Mutating a minibinder against an Actinomycetes ester cyclase

The target was an ester cyclase from Actinomycetes, possibly a single domain of it: MDTEANKRTVRRVFEEAFTQGDLDVVDACLAPEAVDRHPFADDEPDFRAHLKGNIRMLRAALPDLAASVEDLVAEGDRVAARVHLTGTHTGAPLFGIAPTGSRVAVEQFHIVQCDEGARGVRHWAYVGVDQLAAQVAVTAAI

The starting binder was: EDRVERLIEKLAEEFKKEYNKNIKVEVEKTPKGYNAVFEYKDDDDDDDDDDDDDKVILKRKYRDVSDPAAIYFFDMFLNYVKSQ

Modelled complex:
Amino acid sequence: MDTEANKRTVRRVFEEAFTQGDLDVVDACLAPEAVDRHPFADDEPDFRAHLKGNIRMLRAALPDLAASVEDLVAEGDRVAARVHLTGTHTGAPLFGIAPTGSRVAVEQFHIVQCDEGARGVRHWAYVGVDQLAAQVAVTAAI
Amino acid sequence: EDRVERLIEKLAEEFKKEYNKNIKVEVEKTPKGYNAVFEYKDDDDDDDDDDDDDKVILKRKYRDVSDPAAIYFFDMFLNYVKSQ
């Protein structure tokens, strides 16, 4: 319905919640009934809690975590985002690997379906977990 | 003897000891990757003898996910349970 409001909602999650650590934005931007759709796992029925947990985990491992929105397009009730997620592994272990100071940069693609209030209700993504893992493990490889 | 299975089971044992949470993990290597089931159950004194009465709070099931994906999804699961 309001494609500019829908784009703003999606941008806020990456720039404010991921990058700045403002997890209240997750509750402002996602509907309480929001689900994370997953093609090779069961849907995540509490997307707000799931996303906040993911952000906490990533920021604990990557204290300088940033999510930069590179492209943002909307049609109907859908927003598509191309995102660059960057950081330096200096915090908590990730993938069972202790921090080595490796820099990470992965490209992610997201689709969010929004409700009439421009809140996210469904989400699909390719987040580049294999690429992130390879970058974290760089100094472990000889 | 699979490295991913051992790592996830070690992390699960350490997590249960540190946070005293009722979790169950099953990880199996397949020709295409890993199958995994992660369960978080209601904390019940009877769970040592009989798991039938435990209430499942969260269950996540994955099919044929890669090595790093299995570990990543398990870490996300533990972070959810820790916040409960």
């Amino acid at each position: 319905m309001d494609t500019e409001a829908n784009k703003r909602t999606v941008r806020r999650v990456f720039e404010e919640a991921f990058t700045q650590g403002d997890l209240d934005v997750v509750d402002a931007c996602l509907a309480p009934e929001a689900v994370d759709r997953h093609p090779f796992a069961d849907d995540e029925p509490d997307f707000r809690a799931h996303l906040k947990g993911n952000i906490r985990m990533l920021r604990a491992a990557l204290p300088d975590l940033a999510a930069s929105v590179e492209d943002l397009v909307a049609e109907g009730d859908r927003v598509a985002a191309r995102v660059h997620l960057t950081g330096t592994h200096t915090g908590a272990p990730l993938f069972g690997i202790a921090p080595t100071g490796s820099r990470v940069a992965v490209e992610q693609f997201h689709i969010v379906q929004c409700d009439e209030g421009a809140r996210g209700v469904r989400h699909w993504a390719y987040v580049g977990v294999d690429q992130l893992a390879a970058q974290v493990a760089v100094t472990a490889a000889i | 003897e699979d490295r991913v299975e051992r790592l996830i089971e070690k992390l699960a044992e350490e997590f249960k000891k540190e946070y005293n949470k009722n979790i169950k993990v099953e990880v199996e290597k397949t020709p295409k990757g890993y199958n995994a089931v992660f369960e978080y159950k209601d904390d019940d004194d009877d769970d040592d003898d009989d798991d039938d009465d435990d209430k499942v709070i969260l269950k996540r099931k994955y099919r044929d996910v890669s090595d790093p994906a299995a570990i990543y999804f398990f870490d996300m699961f533990l972070n959810y349970v820790k916040s409960q």

All structures and changes in binding described here were computed, and none was checked by measurement.

Step 1. R60F/P68H changed two parts of the binder. R60, on strand 3, had formed a salt bridge with target E44 and a hydrogen bond with H50, while P68, on helix 2, had rested against target F95, D130 and A133. What the pair produced was much weaker predicted binding. No reliable complex emerged, so either the loss of polar contacts or the replacement of a compact proline could have been responsible.

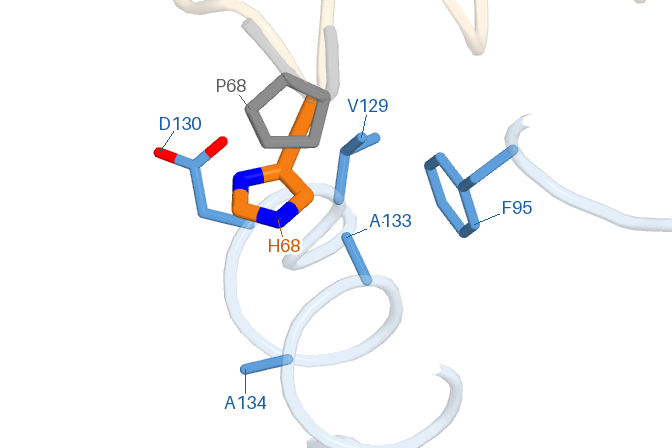
P68H laid onto the parent's pose near target F95, D130 and A133, with the old side chain gray, the new one orange and target residues blue. Here and below, any dashes link polar atoms that lie close in one sampled model; a bond that most other predictions lack is treated as absent in the text.

Step 2. Y72I/F73H altered neighbors on helix 2. Y72 had hydrogen-bonded to target N54 and nestled among M57, L58, F95 and V129, and F73 had touched H38. The mutations probably left the binder holding the target far less tightly, according to the prediction. Its placement became uncertain. Isoleucine may have been too short for that hydrophobic pocket, though F73H could also have contributed.

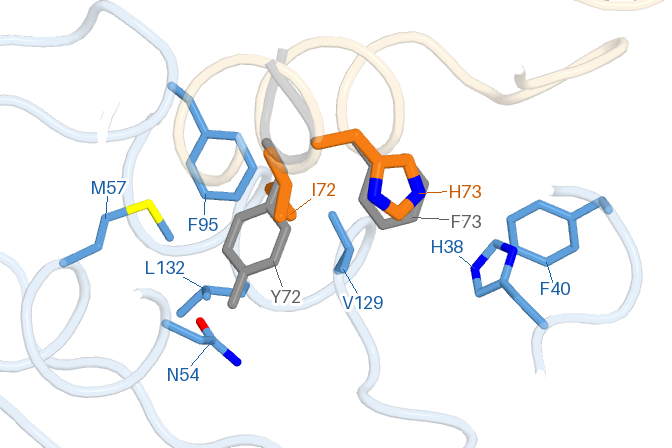
Y72I/F73H laid onto the parent's pose near target H38, N54, M57 and F95.

Step 3. D75H replaced a helix 2 aspartate that lay against target M57. In its presence, predicted binding appeared greatly diminished. There was no trustworthy pose to inspect, and that lone contact hardly explained the drop. Perhaps the site disliked a ring or favored a negative charge.

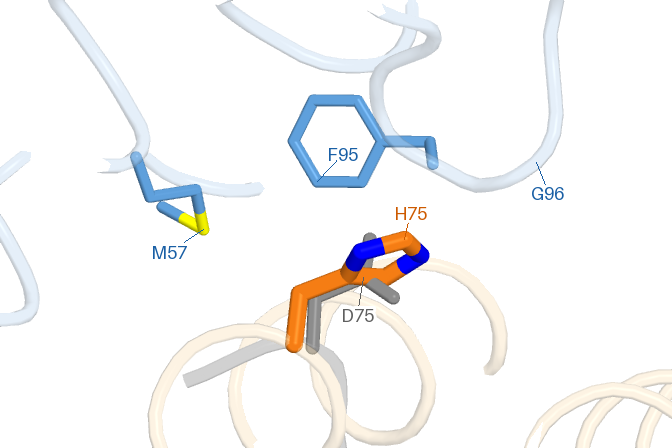
D75H beside target M57, F95 and G96.

Step 4. K61F/Y72F changed a strand 3 lysine that grazed target F40, A41 and D42, and removed the hydroxyl through which Y72 bonded to N54. The computed verdict was severe impairment. With two mutations and no dependable structure, this step alone could not say which mattered.

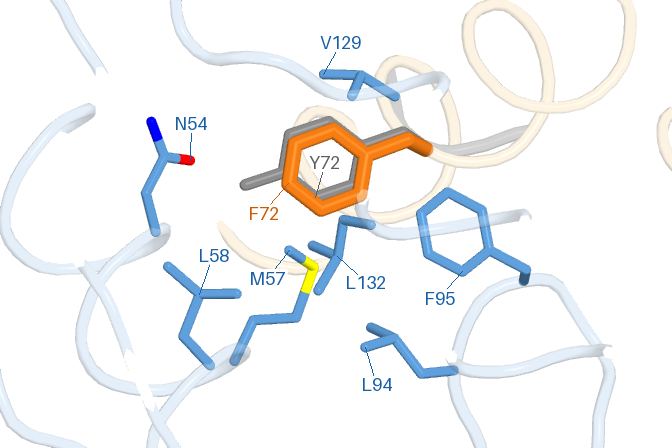
Y72F among target N54, M57, L58, F95 and V129.

Step 5. Y62P replaced a strand 3 tyrosine that leaned on target A41. It produced far weaker predicted binding, with no convincing bound arrangement. Proline lacks a backbone NH and fits poorly in strands, so it may have distorted the stretch that paired binder R63 with the backbone of target F40.

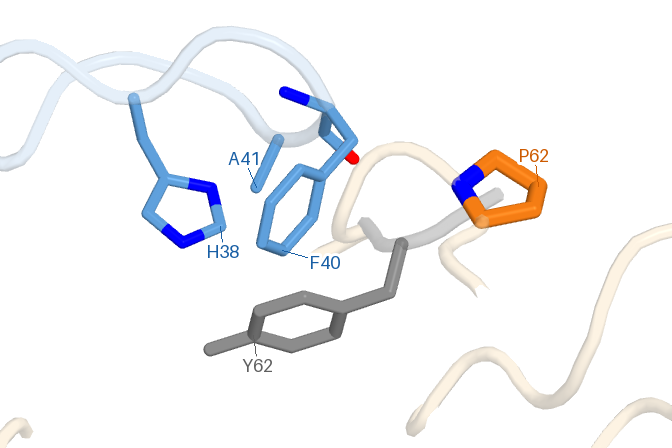
Y62P laid onto the parent's pose near target H38, F40 and A41.

Step 6. R60M/V65T changed the arginine that engaged target E44 and H50, plus a strand 3 valine that only brushed F40. The modelled binder probably held the target less tightly, and its position was unresolved. Methionine could not keep arginine's polar contacts, but the effect of V65T was not separated out. The starting design was still the parent sequence.

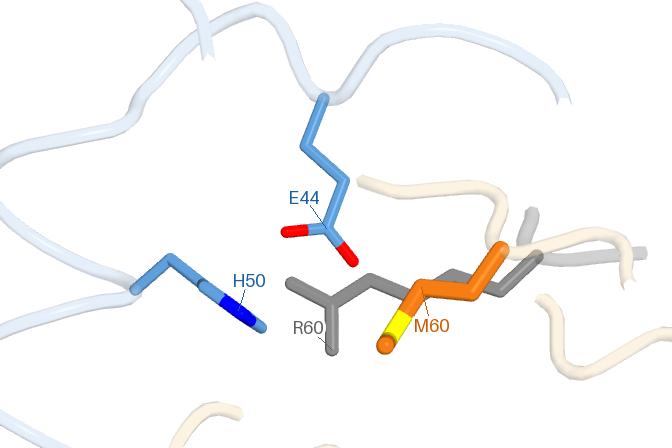
R60M beside target E44 and H50.

Step 7. K61R/Y80T changed the lysine skimming target F40, A41 and D42, and a helix 2 tyrosine that contacted A49. With both present, predicted binding appeared enhanced, and this became the parent sequence. R61 made a salt bridge and a backbone-to-backbone hydrogen bond with target D42, while T80 still touched A49. Binder S83 gained a hydrogen bond to target R56, and binder F73 lost contact with H38. Either the new charge pair or a smaller residue letting the helix settle could have helped.

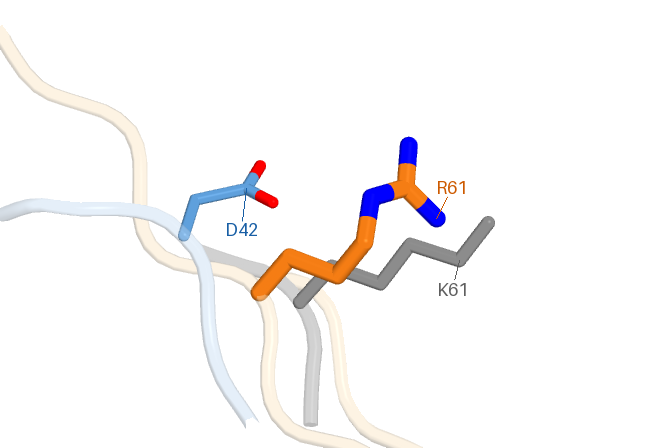
K61R beside target D42.

Step 8. R61N/P68Y replaced the arginine paired with target D42 and the proline seated against F95, D130 and A133. The predicted verdict was major impairment, and the binder could not be placed reliably. As in step 1, a bulky ring at 68 accompanied the drop, which suggested limited room there, although neither mutation at 68 was tested alone.

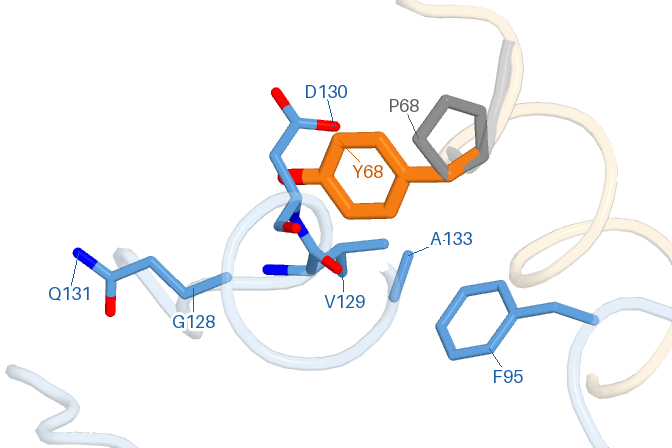
P68Y laid onto the parent's pose near target F95, V129, D130 and A133.

Step 9. R61K restored lysine where arginine had been bonding to target D42. What it produced was essentially unaltered predicted binding, so the parent sequence kept R61. The lysine made only glancing contact with A41 and D42. The salt bridge therefore seemed dispensable, pointing to Y80T as the main source of the gain in step 7.

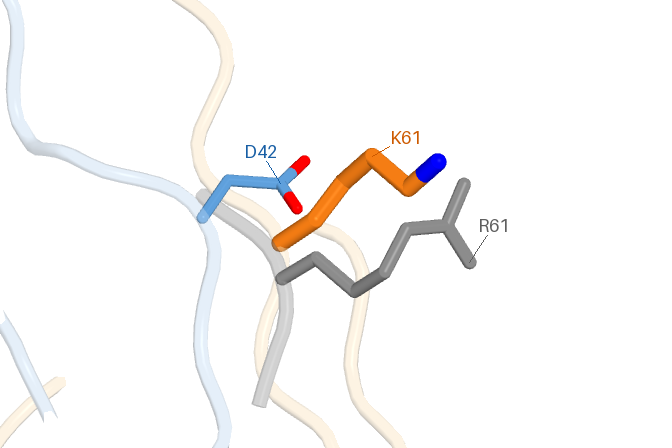
R61K beside target D42.

Step 10. Y72M, on its own, replaced the tyrosine bonded to target N54 and surrounded by M57, L58, F95 and V129. By the calculation, it probably left the binder gripping far less tightly. No credible pose was found. Hydrophobicity alone seemed insufficient, since a flexible methionine would not fill the pocket as a flat, rigid ring did.

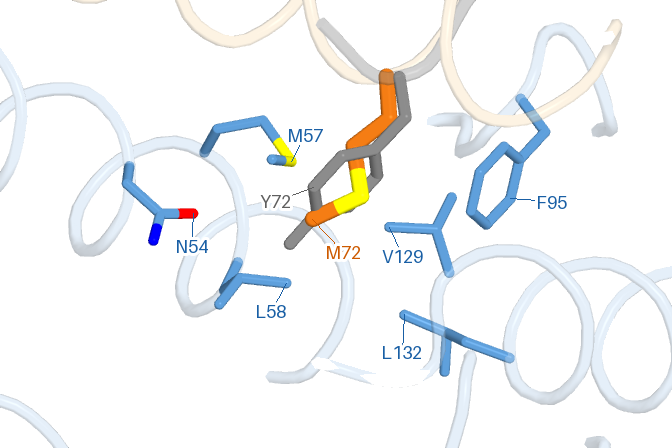
Y72M among target N54, M57, L58, F95 and V129.

Step 11. D75E added one methylene to the aspartate touching target M57. In its presence, computed binding appeared stronger, and it joined the parent sequence. E75 kept the M57 contact, reached L94 and F95, and hydrogen-bonded to the backbone of F95 and G96. The extra length likely brought the carboxylate within range of that loop's NH groups.

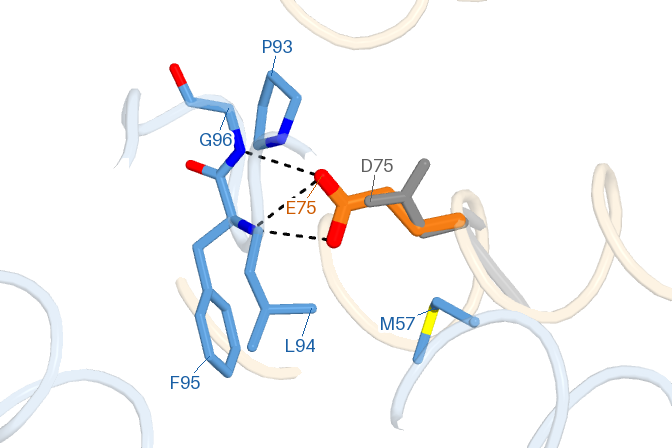
D75E beside target M57, L94, F95 and G96.

Step 12. M76Q/N79S changed two helix 2 residues. M76 had lain against target H50, N54 and M57, and N79 against G53 and M57. The predicted verdict was improvement, and both were carried forward. Q76 hydrogen-bonded to N54 and S79 to the backbone of G53, with both still touching M57, while binder R61 lost its salt bridge to target D42. The target helix apparently rewarded polar partners here, though the credit could not be divided.

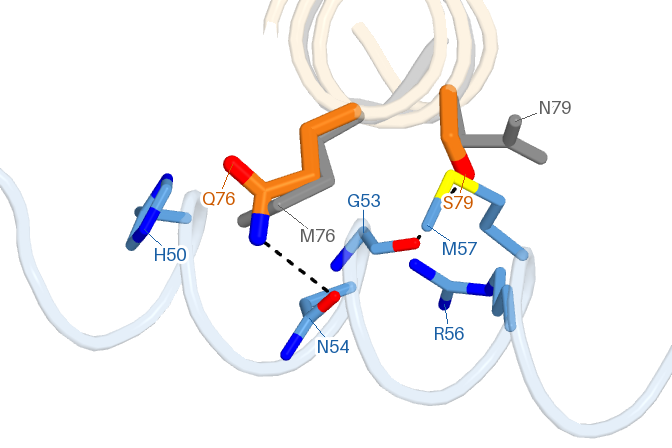
M76Q/N79S beside target H50, G53, N54 and M57.

Step 13. L7Q/E75Q changed a helix 1 leucine that contacted target G96, and the glutamate that touched L94 and F95 and bonded to the backbone of F95 and G96. The pair produced weaker predicted binding and was dropped. Q7 scarcely reached G96. Q75 touched M57 and L94, and its backbone partners became P93 and F95. A neutral amide may have suited the loop less than a carboxylate, or the leucine's packing may have been missed.

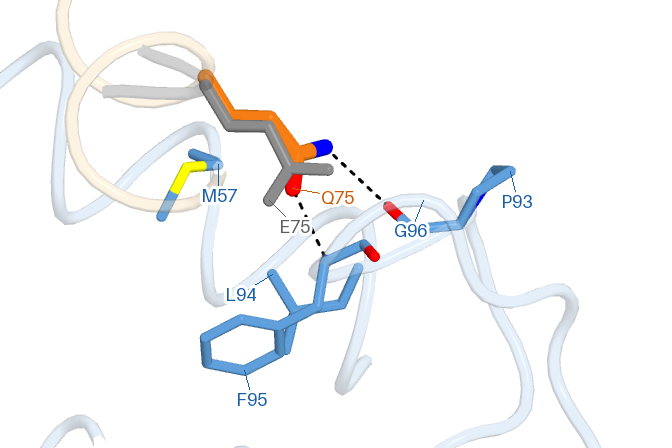
E75Q beside target M57, P93, L94, F95 and G96.

Step 14. R60F/R63Q removed two strand 3 arginines, one salt-bridged to target E44 and the other paired through its backbone with F40. The modelled binder probably bound far less tightly, with no well-defined position. Glutamine could in principle keep a backbone bond, so the earlier contacts did not settle the cause. Losing two positive charges near an acidic target loop was one possibility.

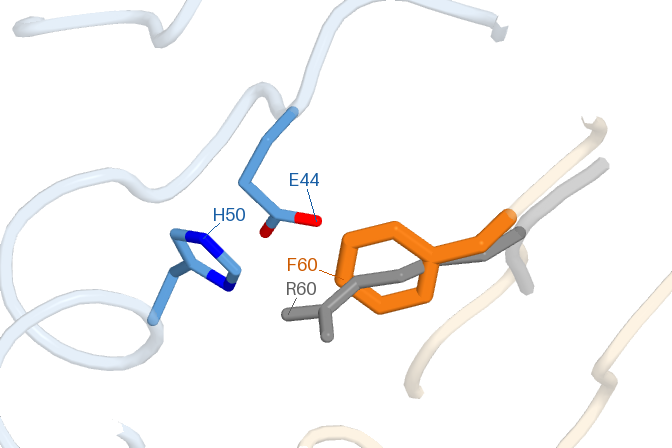
R60F laid onto the parent's pose near target E44 and H50.

Step 15. Y72W/E75Y enlarged both the tyrosine in the target's M57, L58, F95 and V129 pocket and the glutamate bonded to the F95 and G96 backbone. With these present, predicted binding appeared sharply diminished, and no firm pose resulted. Tryptophan may have overfilled the pocket, while tyrosine at 75 gave up the carboxylate.

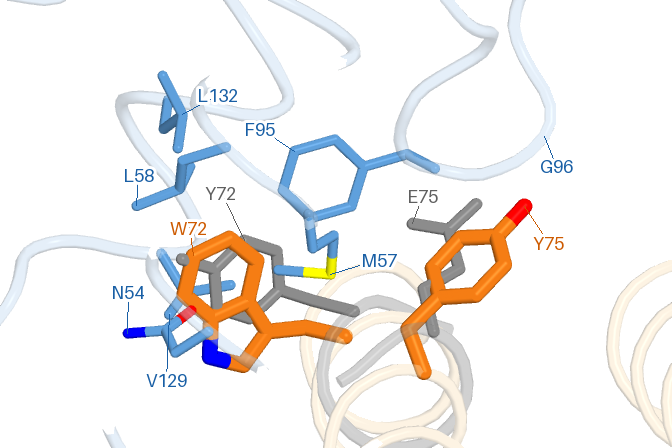
Y72W/E75Y near target N54, M57, F95, G96 and V129.

Step 16. Y72F, now alone, removed the hydroxyl bonded to target N54 while keeping the ring in its pocket. The computed verdict was no real change, and the parent sequence retained Y72. F72 contacted target M57, L58, L94, F95, V129 and L132, and binder R61 regained its salt bridge with D42. The ring apparently mattered more than the hydroxyl. That cast suspicion on K61F in step 4, although binder Q76 now also bonded to N54 and might have cushioned the loss.

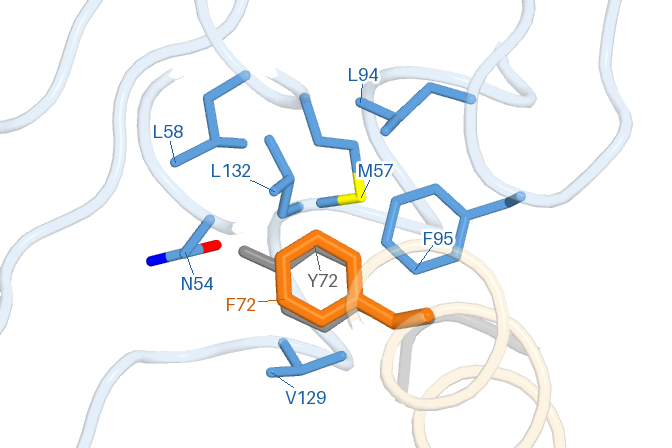
Y72F among target M57, L58, L94, F95, V129 and L132.

Step 17. R60E/A69G reversed the charge that paired with target E44 and trimmed a helix 2 alanine barely reaching V129 and D130. What they produced was about the same predicted binding, and neither was kept. E60 touched and hydrogen-bonded to target H50, while G69 stayed marginal. Position 60 thus seemed able to trade one polar partner for another.

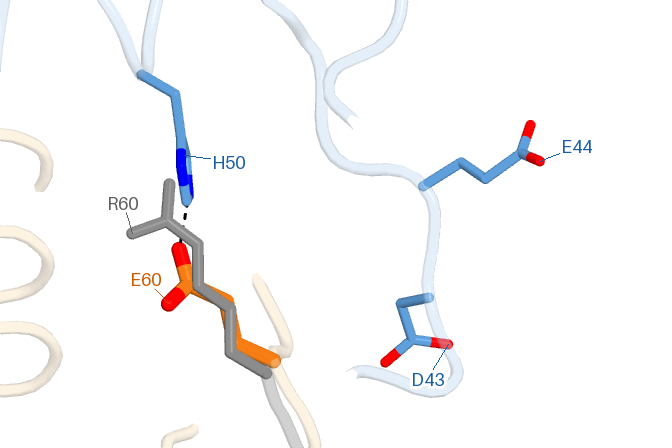
R60E beside target D43, E44 and H50.

The best design came from step 12 and carried K61R/D75E/M76Q/N79S/Y80T. It had a confidently modelled interface and far better predicted binding than the start: EDRVERLIEKLAEEFKKEYNKNIKVEVEKTPKGYNAVFEYKDDDDDDDDDDDDDKVILKRRYRDVSDPAAIYFFEQFLSTVKSQ

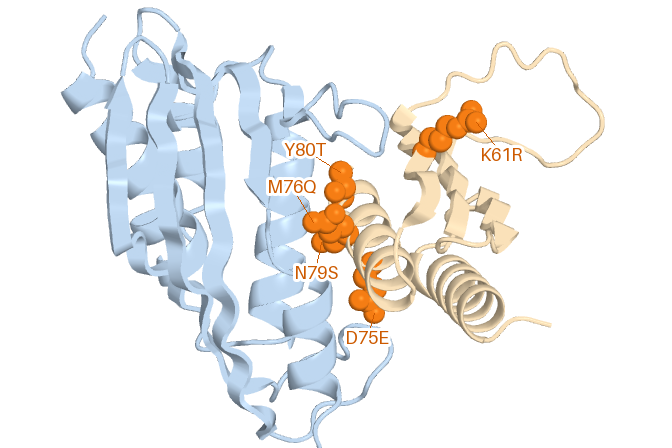
The final complex, with the target pale blue, the binder pale orange and side chains that differ from the start as orange spheres.

For this target, the predictions favored an interface carried mainly by binder helix 2. Position 72 wanted a six-membered aromatic ring, tyrosine or phenylalanine, among target M57, L58, F95 and V129, flanked by compact P68 and by I71 against F95. Position 75 did best with glutamate reaching the F95 and G96 backbone. Along the target helix, Q76 and S79 together supplied hydrogen bonds to N54 and G53, with a small threonine at 80 against A49 and S83 bonding to R56.

On strand 3, the predictions favored an intact backbone running along target F40 to D42, with polar side chains at 60 and 61 but no particular salt bridge. The clearest things to avoid were proline at 62, methionine at 72 and histidine at 75. Bulky rings at 68, isoleucine or tryptophan at 72, tyrosine at 75 and hydrophobic residues at 60 or 61 also looked unfavorable, though each was seen only alongside another mutation.